# Side-chain changes in a minibinder against a GNAT acetyltransferase

The target was an acetyltransferase (GNAT) family protein from Staphylococcaceae.

Target sequence: MEFVNINLNFHKDIVIKFRKDSFKESFGHSKDLNEDEYILWLEEKVQEFPDGFLLLKKENEYIGQIELTIKKYKNRIVGYINLYYLTKPYRGKGYAEEMHTYALSYFENNGLEEYHLRVSPTNRRAIKFYQKNGLEKINEEHEGKVIRMRGYL

Starting binder: MSEEELLKELAKKIKKLSEEFIKSGKDSIESRRALIKAVKEAYKEVYKDDFDDYEDVLEEVAIYLGKNGKEEIKKLLIKFVLPSLPALQ

The two are predicted to dock like this:
């Protein structure tokens, strides 16, 4: 398995597919996610954080995607996990732990002390995974549609 | 300025930009890109912050404007923050 930096000249279709599937699983549908707006956002973020925007590749197949940024939250600079995604055949096989190990190393190499994410409160599998990795709920946001969780480096 | 005053000042600027966008009737990738750029410039002007962290504040602005009778603008602005919402499989 290898991490491949996202290049929108080649990967546009696959990142749209993965992000829509991921959004649908988190919120029950993907109709609110506009492809053009996602690509506009991604164009900027890939340029800003090239080593935070990756596809997971195994045996000529893309099996997952990572999106990591660095953000300001209440006057603190924090790492931020925008996306962990795995295709269904590759879930429950340790790849989520590999993605998280990469993310922690990325944030640590950028000198950060903490990192955040937001997750749907109904995504029990993801919340369990994050709690196992030491993250804790610190807020409810987006009118209760997501919770914010924090981990330390 | 207080955090509340900053949010209200930004909301005033973004409301104007959003009204102009909606009134124009032009919803293309180019016009969306121009609106996003203008929103980001307004954020940097008000918050005096070069760090590209407008998404959380824009979400707050959208909610504020929705509570103040600008539901169409809220819906428009929420589209810009949707990519920042986490998703996990």
């Amino acid at each position: 398995m290898e991490f491949v930096n996202i290049n929108l000249n080649f990967h546009k279709d696959i990142v749209i597919k993965f992000r829509k599937d991921s959004f649908k699983e988190s919120f029950g549908h993907s109709k609110d996610l506009n492809e053009d707006e996602y690509i506009l956002w991604l164009e900027e973020k890939v340029q800003e954080f090239p080593d935070g925007f990756l596809l997971l590749k195994k045996e000529n197949e893309y099996i997952g995607q990572i999106e990591l940024t660095i953000k300001k939250y209440k006057n603190r600079i924090v790492g931020y996990i925008n996306l962990y995604y795995l295709t269904k055949p590759y879930r429950g096989k340790g790849y989520a732990e590999e993605m998280h190990t990469y993310a922690l190393s990325y944030f640590e190499n950028n000198g950060l002390e903490e990192y955040h994410l937001r997750v749907s409160p109904t995504n029990r599998r993801a919340i369990k995974f994050y709690q196992k990795n030491g993250l804790e709920k610190i807020n409810e946001e987006h009118e209760g549609k997501v919770i914010r969780m924090r981990g330390y480096l | 300025m207080s955090e509340e005053e900053l949010l209200k000042e930004l909301a005033k600027k973004i409301k104007k930009l959003s009204e102009e966008f909606i009134k124009s009737g032009k919803d293309s990738i180019e016009s969306r890109r121009a609106l996003i750029k203008a929103v980001k410039e307004a954020y940097k002007e008000v918050y005096k912050d070069d760090f590209d962290d407008y998404e959380d504040v824009l979400e707050e602005v959208a909610i504020y404007l929705g509570k103040n009778g600008k539901e169409e603008i809220k819906k428009l602005l929420i589209k810009f923050v949707l990519p920042s919402l986490p998703a996990l499989q």

All structures and effects on binding were predicted computationally rather than measured.

## Isoleucine 36 to arginine

Ile36, in the binder's second helix, only grazed target Leu40. The predicted outcome was a gain of affinity. Arg36 formed a salt bridge with target Glu37 and lay against Trp41, so a long, positive side chain probably suited this acidic and aromatic patch. This mutant became the parent, the basis for subsequent changes and comparisons.

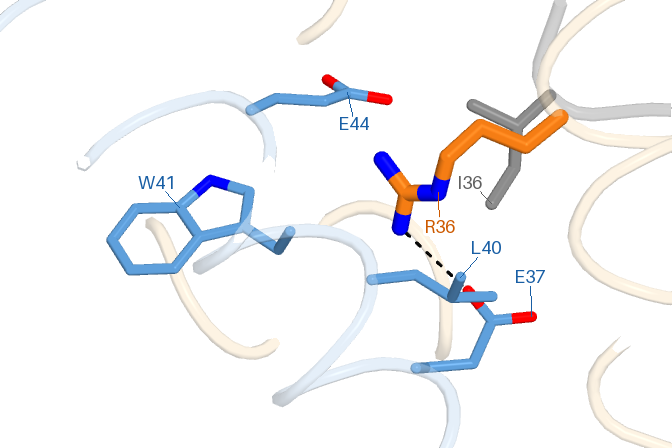
Isoleucine 36 (gray, old) to arginine (orange, new), with target Glu37, Leu40, Trp41 and Glu44 in blue. These views use one predicted model apiece and draw its polar contacts as dashes; the description keeps to bonds found in a majority of the models.

## Lysine 79 to serine

Lys79, in helix 4, brushed target Asp32, Asn34 and Glu37. Bearing serine, the binder was predicted to bind more strongly. Ser79 made little contact itself, but binder Ile63 and Leu82 gained packing against target Glu143 and Asp32, respectively, suggesting an indirect benefit. The change was kept.

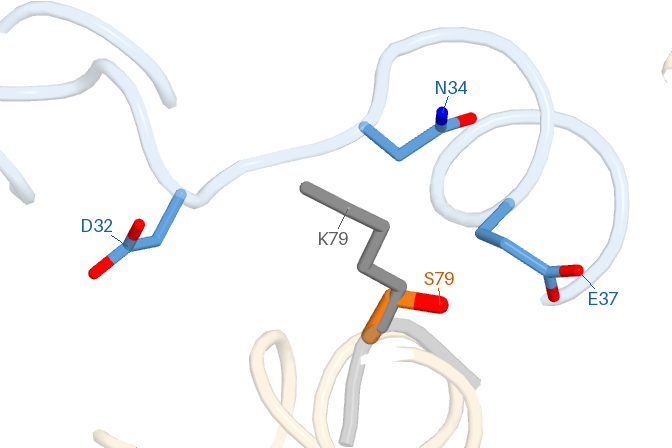
Lysine 79 to serine, near target Asp32, Asn34 and Glu37.

## Glutamate 59 to arginine

Glu59, in helix 3, made a salt bridge to target Arg118 and a hydrogen bond to His142. The mutant was modelled to bind about as tightly as the parent and was set aside. Arg59 still held His142, while binder Asp56 took over the bridge to Arg118, perhaps offsetting the charge reversal.

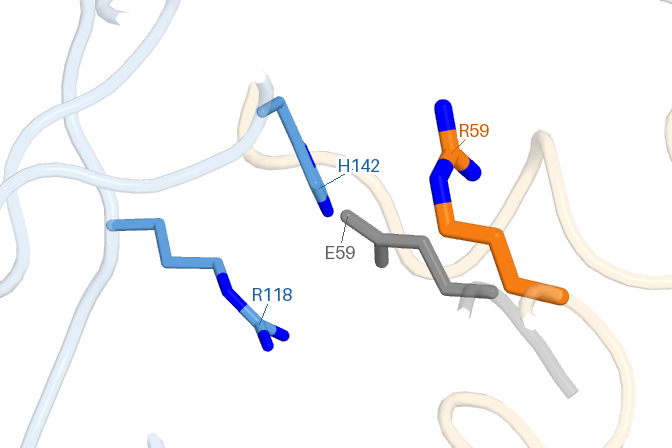
Glutamate 59 to arginine, with target Arg118 and His142.

## Serine 84 to tyrosine

Ser84, in helix 4, hydrogen-bonded through its backbone to target Tyr80. Tyrosine was a predicted loss for binding and was dropped. It kept that bond and added packing against target Arg118, so the contacts did not explain the loss.

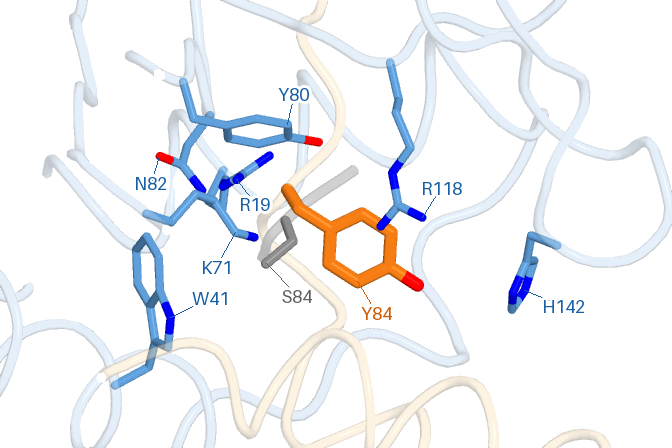
Serine 84 to tyrosine, among target Trp41, Tyr80 and Arg118.

## Aspartate 52 to valine, phenylalanine 80 to methionine, proline 86 to glycine

In the binder's loops, Asp52 had no lasting partner and Pro86 rested on target Asn82 and Arg118. Phe80, in helix 4, touched target Glu37. The predicted outcome was higher affinity, and all three changes were kept. Val52 packed against target Lys72, Met80 retained Glu37, and Gly86 made only light contact. Added packing or a more flexible tail may have helped, but no change was tested alone.

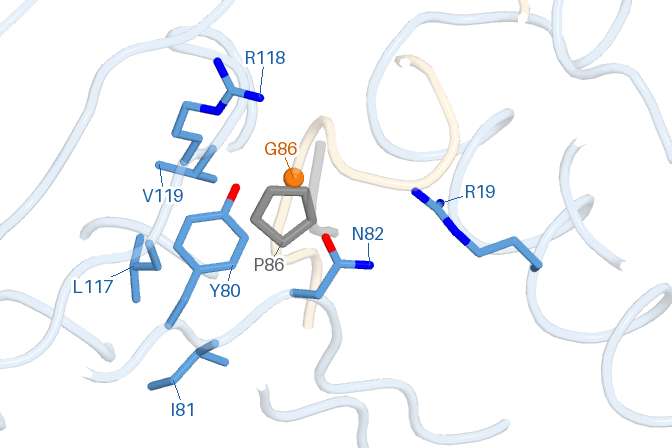
Proline 86 to glycine, near target Arg19, Asn82 and Arg118.

## Arginine 33 to glutamate

Arg33, in helix 2, lay on target Leu40 and formed a salt bridge with Glu43. With glutamate, the binder was predicted to bind less strongly. Glu33 preserved the packing but put a negative charge beside Glu43, probably turning attraction into repulsion. Arginine stayed.

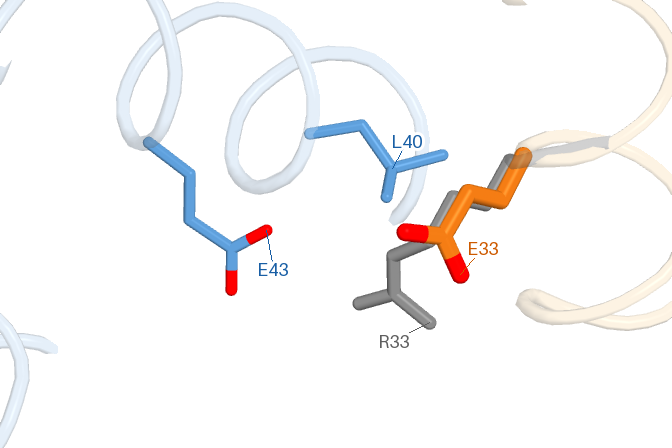
Arginine 33 to glutamate, beside target Leu40 and Glu43.

## Arginine 32 to glutamate, arginine 36 to glutamate

Both helix 2 arginines made salt bridges to target Glu37, and Arg36 also touched Trp41. The mutant was modelled to bind far less tightly than the parent and was discarded. It could not be placed reliably on the target, leaving its contacts unknown. Repulsion from the acidic target helix was a plausible cause.

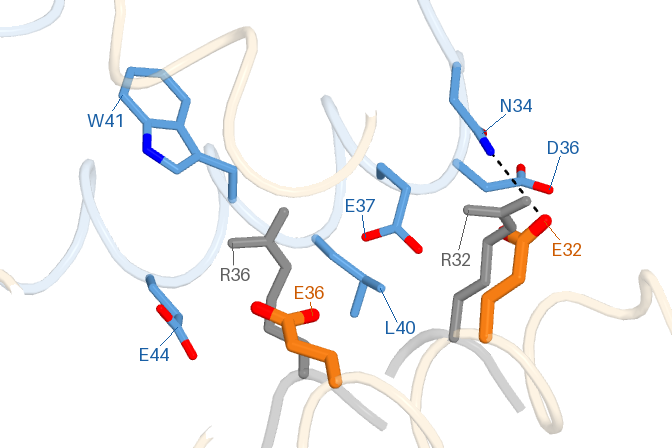
Arginines 32 and 36 to glutamate, with target Asp36, Glu37, Trp41 and Glu44.

## Alanine 87 to leucine

Ala87, in the binder's tail, made backbone-to-backbone hydrogen bonds with target Asn82 and Arg118. Leucine was a non-event for predicted binding and was not kept. It traded those bonds for glancing contacts, including target Leu83 and Tyr84, apparently finding no snug site for its bulk.

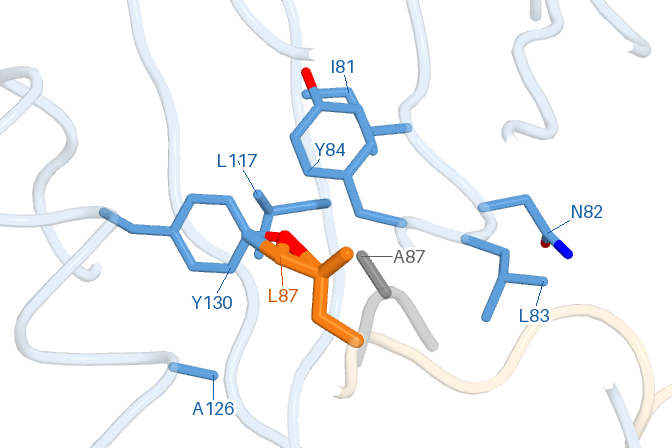
Alanine 87 to leucine, near target Asn82, Leu83 and Tyr84.

## Isoleucine 29 to arginine, leucine 88 to phenylalanine, glutamine 89 to phenylalanine

Ile29, in helix 2, touched target Asp36 and Leu40. In the tail, Leu88 contacted target Ser22, Leu83 and Asn123, and Gln89 met target Tyr84 and Tyr85. Predicted affinity was essentially unchanged, and the parent stayed. Arg29 formed a salt bridge with Asp36 and Phe89 packed more widely, reaching target Ala96 and Met99, but Phe88 sat loosely. Gains and losses may have cancelled.

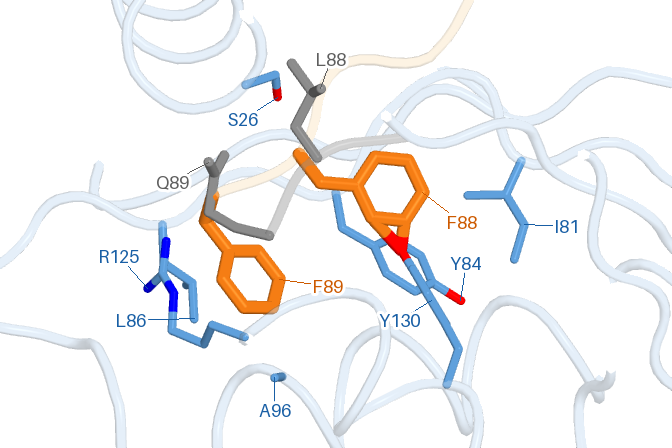
Leucine 88 and glutamine 89 to phenylalanine, near target Tyr84, Ala96 and Arg125.

## Glutamate 59 to tryptophan, proline 83 to histidine

Glu59 held target Arg118 and His142. Pro83, in helix 4, sat against target Tyr38 and Trp41, its backbone bonded to Arg19 and Asn82. Bearing both changes, the binder had similar predicted binding strength, and the pair was not adopted. Trp59 lost the salt bridge but leaned on His142, while His83 preserved proline's contacts. Binder Asp56 again picked up Arg118, possibly compensating.

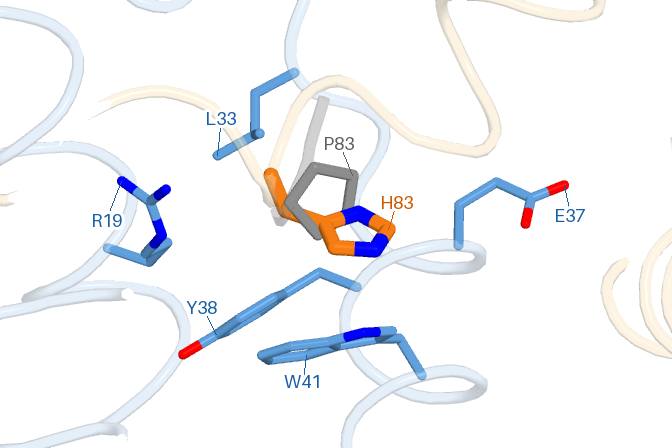
Proline 83 to histidine, among target Arg19, Tyr38 and Trp41.

## Isoleucine 29 to tyrosine, arginine 32 to tyrosine, proline 83 to isoleucine

Ile29 touched target Asp36 and Leu40, Arg32 paired with target Glu37, and Pro83 nestled against target Tyr38 and Trp41. This mutant was computed to bind far less tightly than the parent and was dropped. Tyr29 added a hydrogen bond to target Glu43, but Tyr32 lacked the salt bridge, and Ile83 lost proline's packing and backbone bonds. Either loss could have contributed.

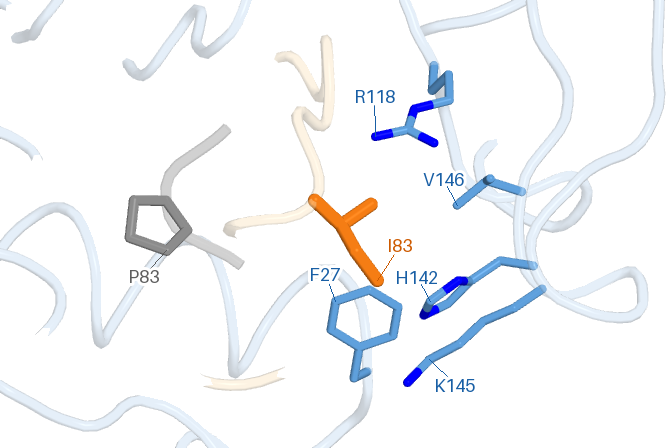
Proline 83 to isoleucine, with the parent overlaid on the new pose, near target Phe27, His142 and Val146.

## Serine 84 to glutamine

Ser84 now touched target Trp41, with backbone bonds to Tyr80 and Arg118. Glutamine was neutral for predicted binding, so serine stayed. Gln84 kept the Tyr80 bond and hydrogen-bonded to target Lys71, perhaps balancing the contacts it gave up.

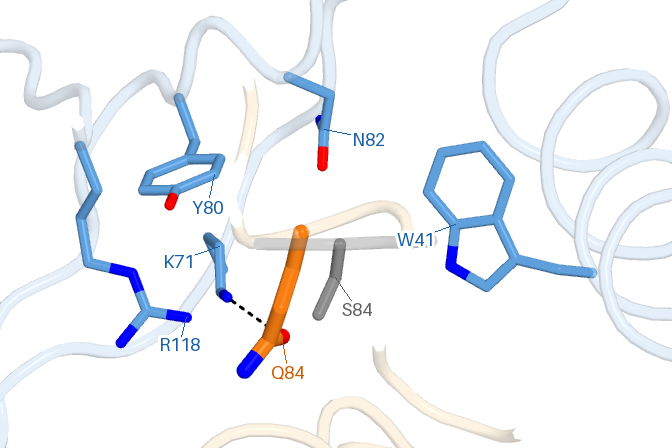
Serine 84 to glutamine, with target Trp41, Lys71 and Tyr80.

## Aspartate 49 to isoleucine, serine 84 to asparagine, alanine 87 to glutamine

Loop residue Asp49 made a salt bridge to target Lys72, while Ser84 and Ala87 together supplied backbone bonds to target Tyr80, Asn82 and Arg118. The predicted outcome was a loss of affinity, and the parent stayed. All three new residues packed against the target, and Gln87 hydrogen-bonded to its Ser26. This apparently did not repay the lost salt bridge and backbone bonds.

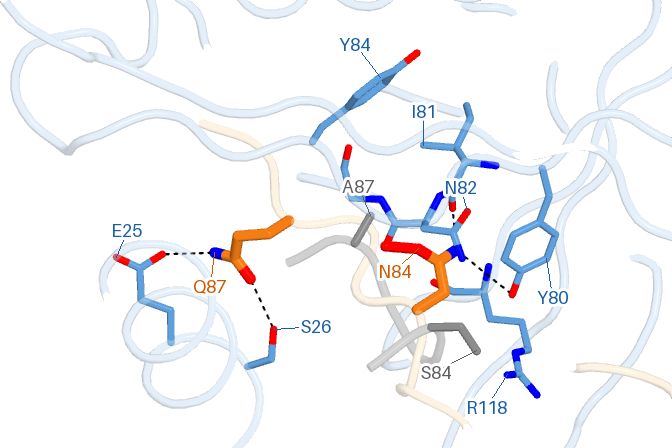
Serine 84 to asparagine and alanine 87 to glutamine, with the parent overlaid on the new pose, near target Ser26, Tyr80 and Asn82.

## Aspartate 50 to lysine, glutamate 59 to tryptophan

Loop residue Asp50 had no consistent contact, whereas Glu59 engaged target Arg118 and His142. With both changes, the binder was predicted to bind more strongly and became the parent. Trp59 packed against and hydrogen-bonded to His142. Lys50 merely skimmed target Lys72, but neighbouring Phe51 gained packing against target Asn75 and Arg76. Since tryptophan had brought no gain alongside His83, the loop change may have mattered, though neither change was isolated.

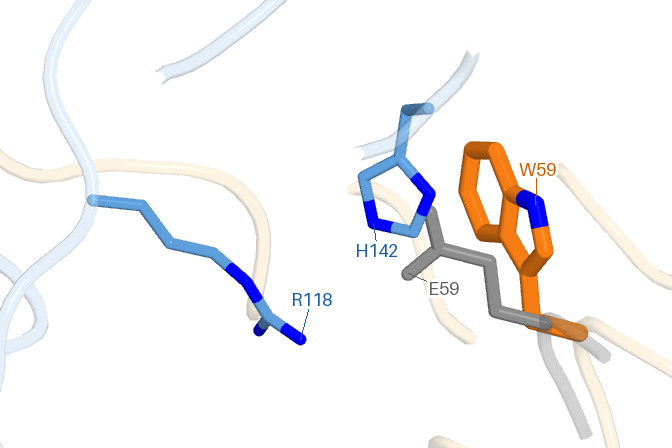
Glutamate 59 to tryptophan, beside target Arg118 and His142.

## Glutamine 89 to phenylalanine

The terminal Gln89 shared a backbone hydrogen bond with target Tyr84. The mutant was expected to bind about as tightly as the parent and was not kept. Phe89 retained the bond and packed against target Tyr84, Tyr85, Ala96 and Phe129. The cost of ordering a mobile chain end may have offset that packing.

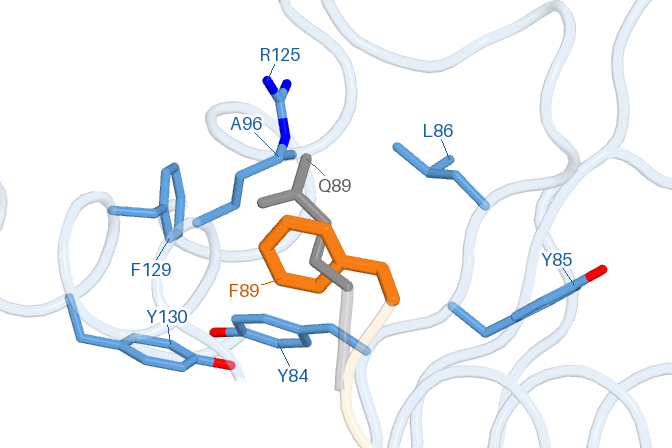
Glutamine 89 to phenylalanine, among target Tyr84, Tyr85, Ala96 and Phe129.

## Leucine 88 to proline

Leu88 now only brushed the target, around Tyr84, Asn123 and Tyr130. Proline made little difference to predicted binding, and leucine stayed. Pro88 sat just as loosely, suggesting that this side chain contributed little.

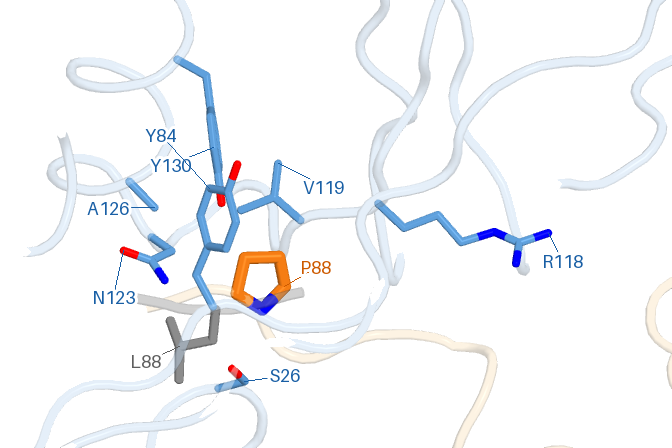
Leucine 88 to proline, near target Tyr84, Asn123 and Tyr130.

## Serine 84 to leucine, leucine 88 to valine

Ser84 contacted target Trp41, Tyr80 and Arg118, while Leu88 was only lightly engaged. The prediction was no appreciable change in affinity, so neither change was kept. Leu84 preserved the backbone bonds, which may explain its tolerance. Val88 packed against target Tyr84 and Tyr130 and bonded through its backbone to Asn123, without net benefit.

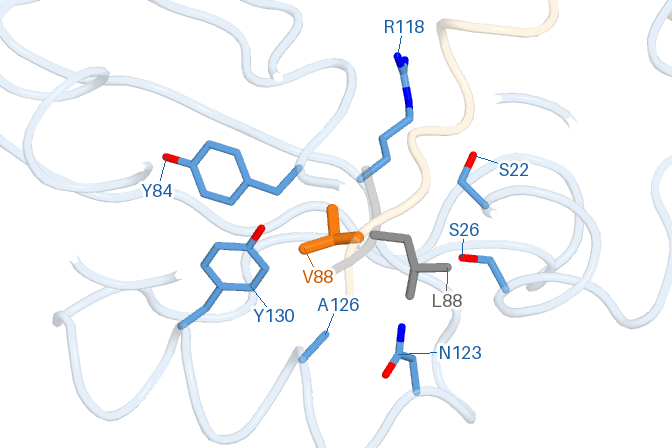
Leucine 88 to valine, with target Tyr84, Asn123 and Tyr130.

## Valine 52 to glutamate, glutamate 55 to tyrosine

Val52 grazed target Lys72. Glu55, in helix 3, hydrogen-bonded to target Trp41 and formed salt bridges with Lys45 and Lys71. Bearing both changes, the binder had about the same predicted strength, and the parent stayed. Glu52 remained peripheral, while Tyr55 lay against Trp41 and hydrogen-bonded to target Glu44, plausibly making up for the lost bridges.

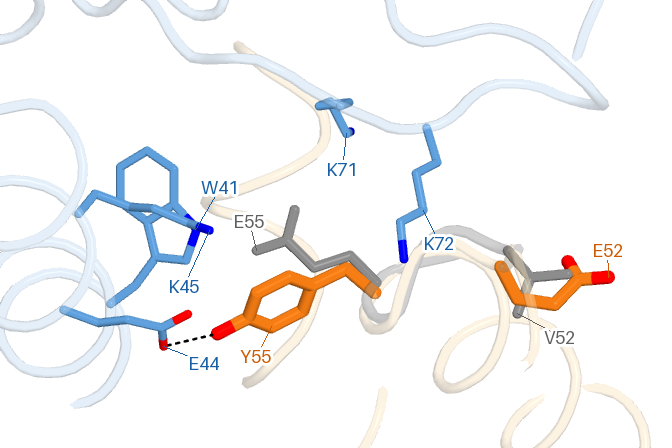
Valine 52 to glutamate and glutamate 55 to tyrosine, near target Trp41, Glu44, Lys45 and Lys72.

## The resulting design and the target's preferences

The best design carried Arg36, Lys50, Val52, Trp59, Ser79, Met80 and Gly86, and was predicted to bind far more strongly than the start.

Final binder: MSEEELLKELAKKIKKLSEEFIKSGKDSIESRRALRKAVKEAYKEVYKDKFVDYEDVLWEVAIYLGKNGKEEIKKLLISMVLPSLGALQ

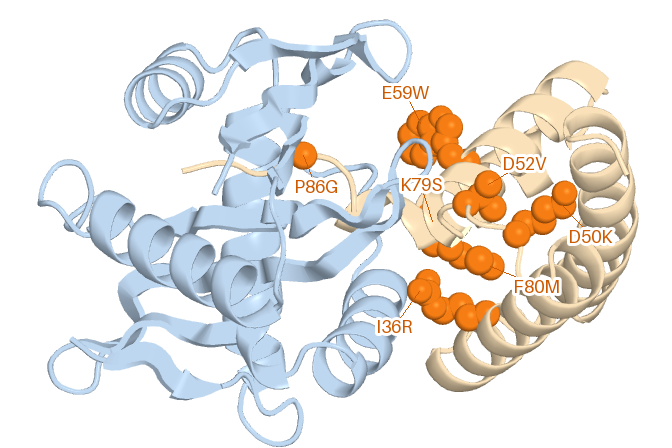
The final complex, with the target pale blue, the binder pale orange and the changed side chains as orange spheres.

The predictions favored arginines at binder positions 32, 33 and 36, facing target Glu37, Glu43 and Glu44. Single changes supported this at 33 and 36, and acidic replacements along this face were disfavored.

They also favored a design with Phe51 against the target's Lys72 region, Trp59 on target His142, and hydrophobic Leu82, Pro83 and Leu85 against target Phe23, Phe27, Tyr38 and Trp41. Acidic binder residues 53, 55 and 56 met target Lys45, Lys71 and Arg118, although tyrosine was tolerated at 55 in a double mutant. Serine was preferred over lysine at 79.

Near the tail, the predictions favored preserving the backbone hydrogen bonds around positions 83 and 84 and avoiding tyrosine at 84. Isoleucine at 83 and asparagine at 84 remained suspect, having appeared only in combinations. Extra hydrophobic bulk at 87 to 89 brought no predicted gain.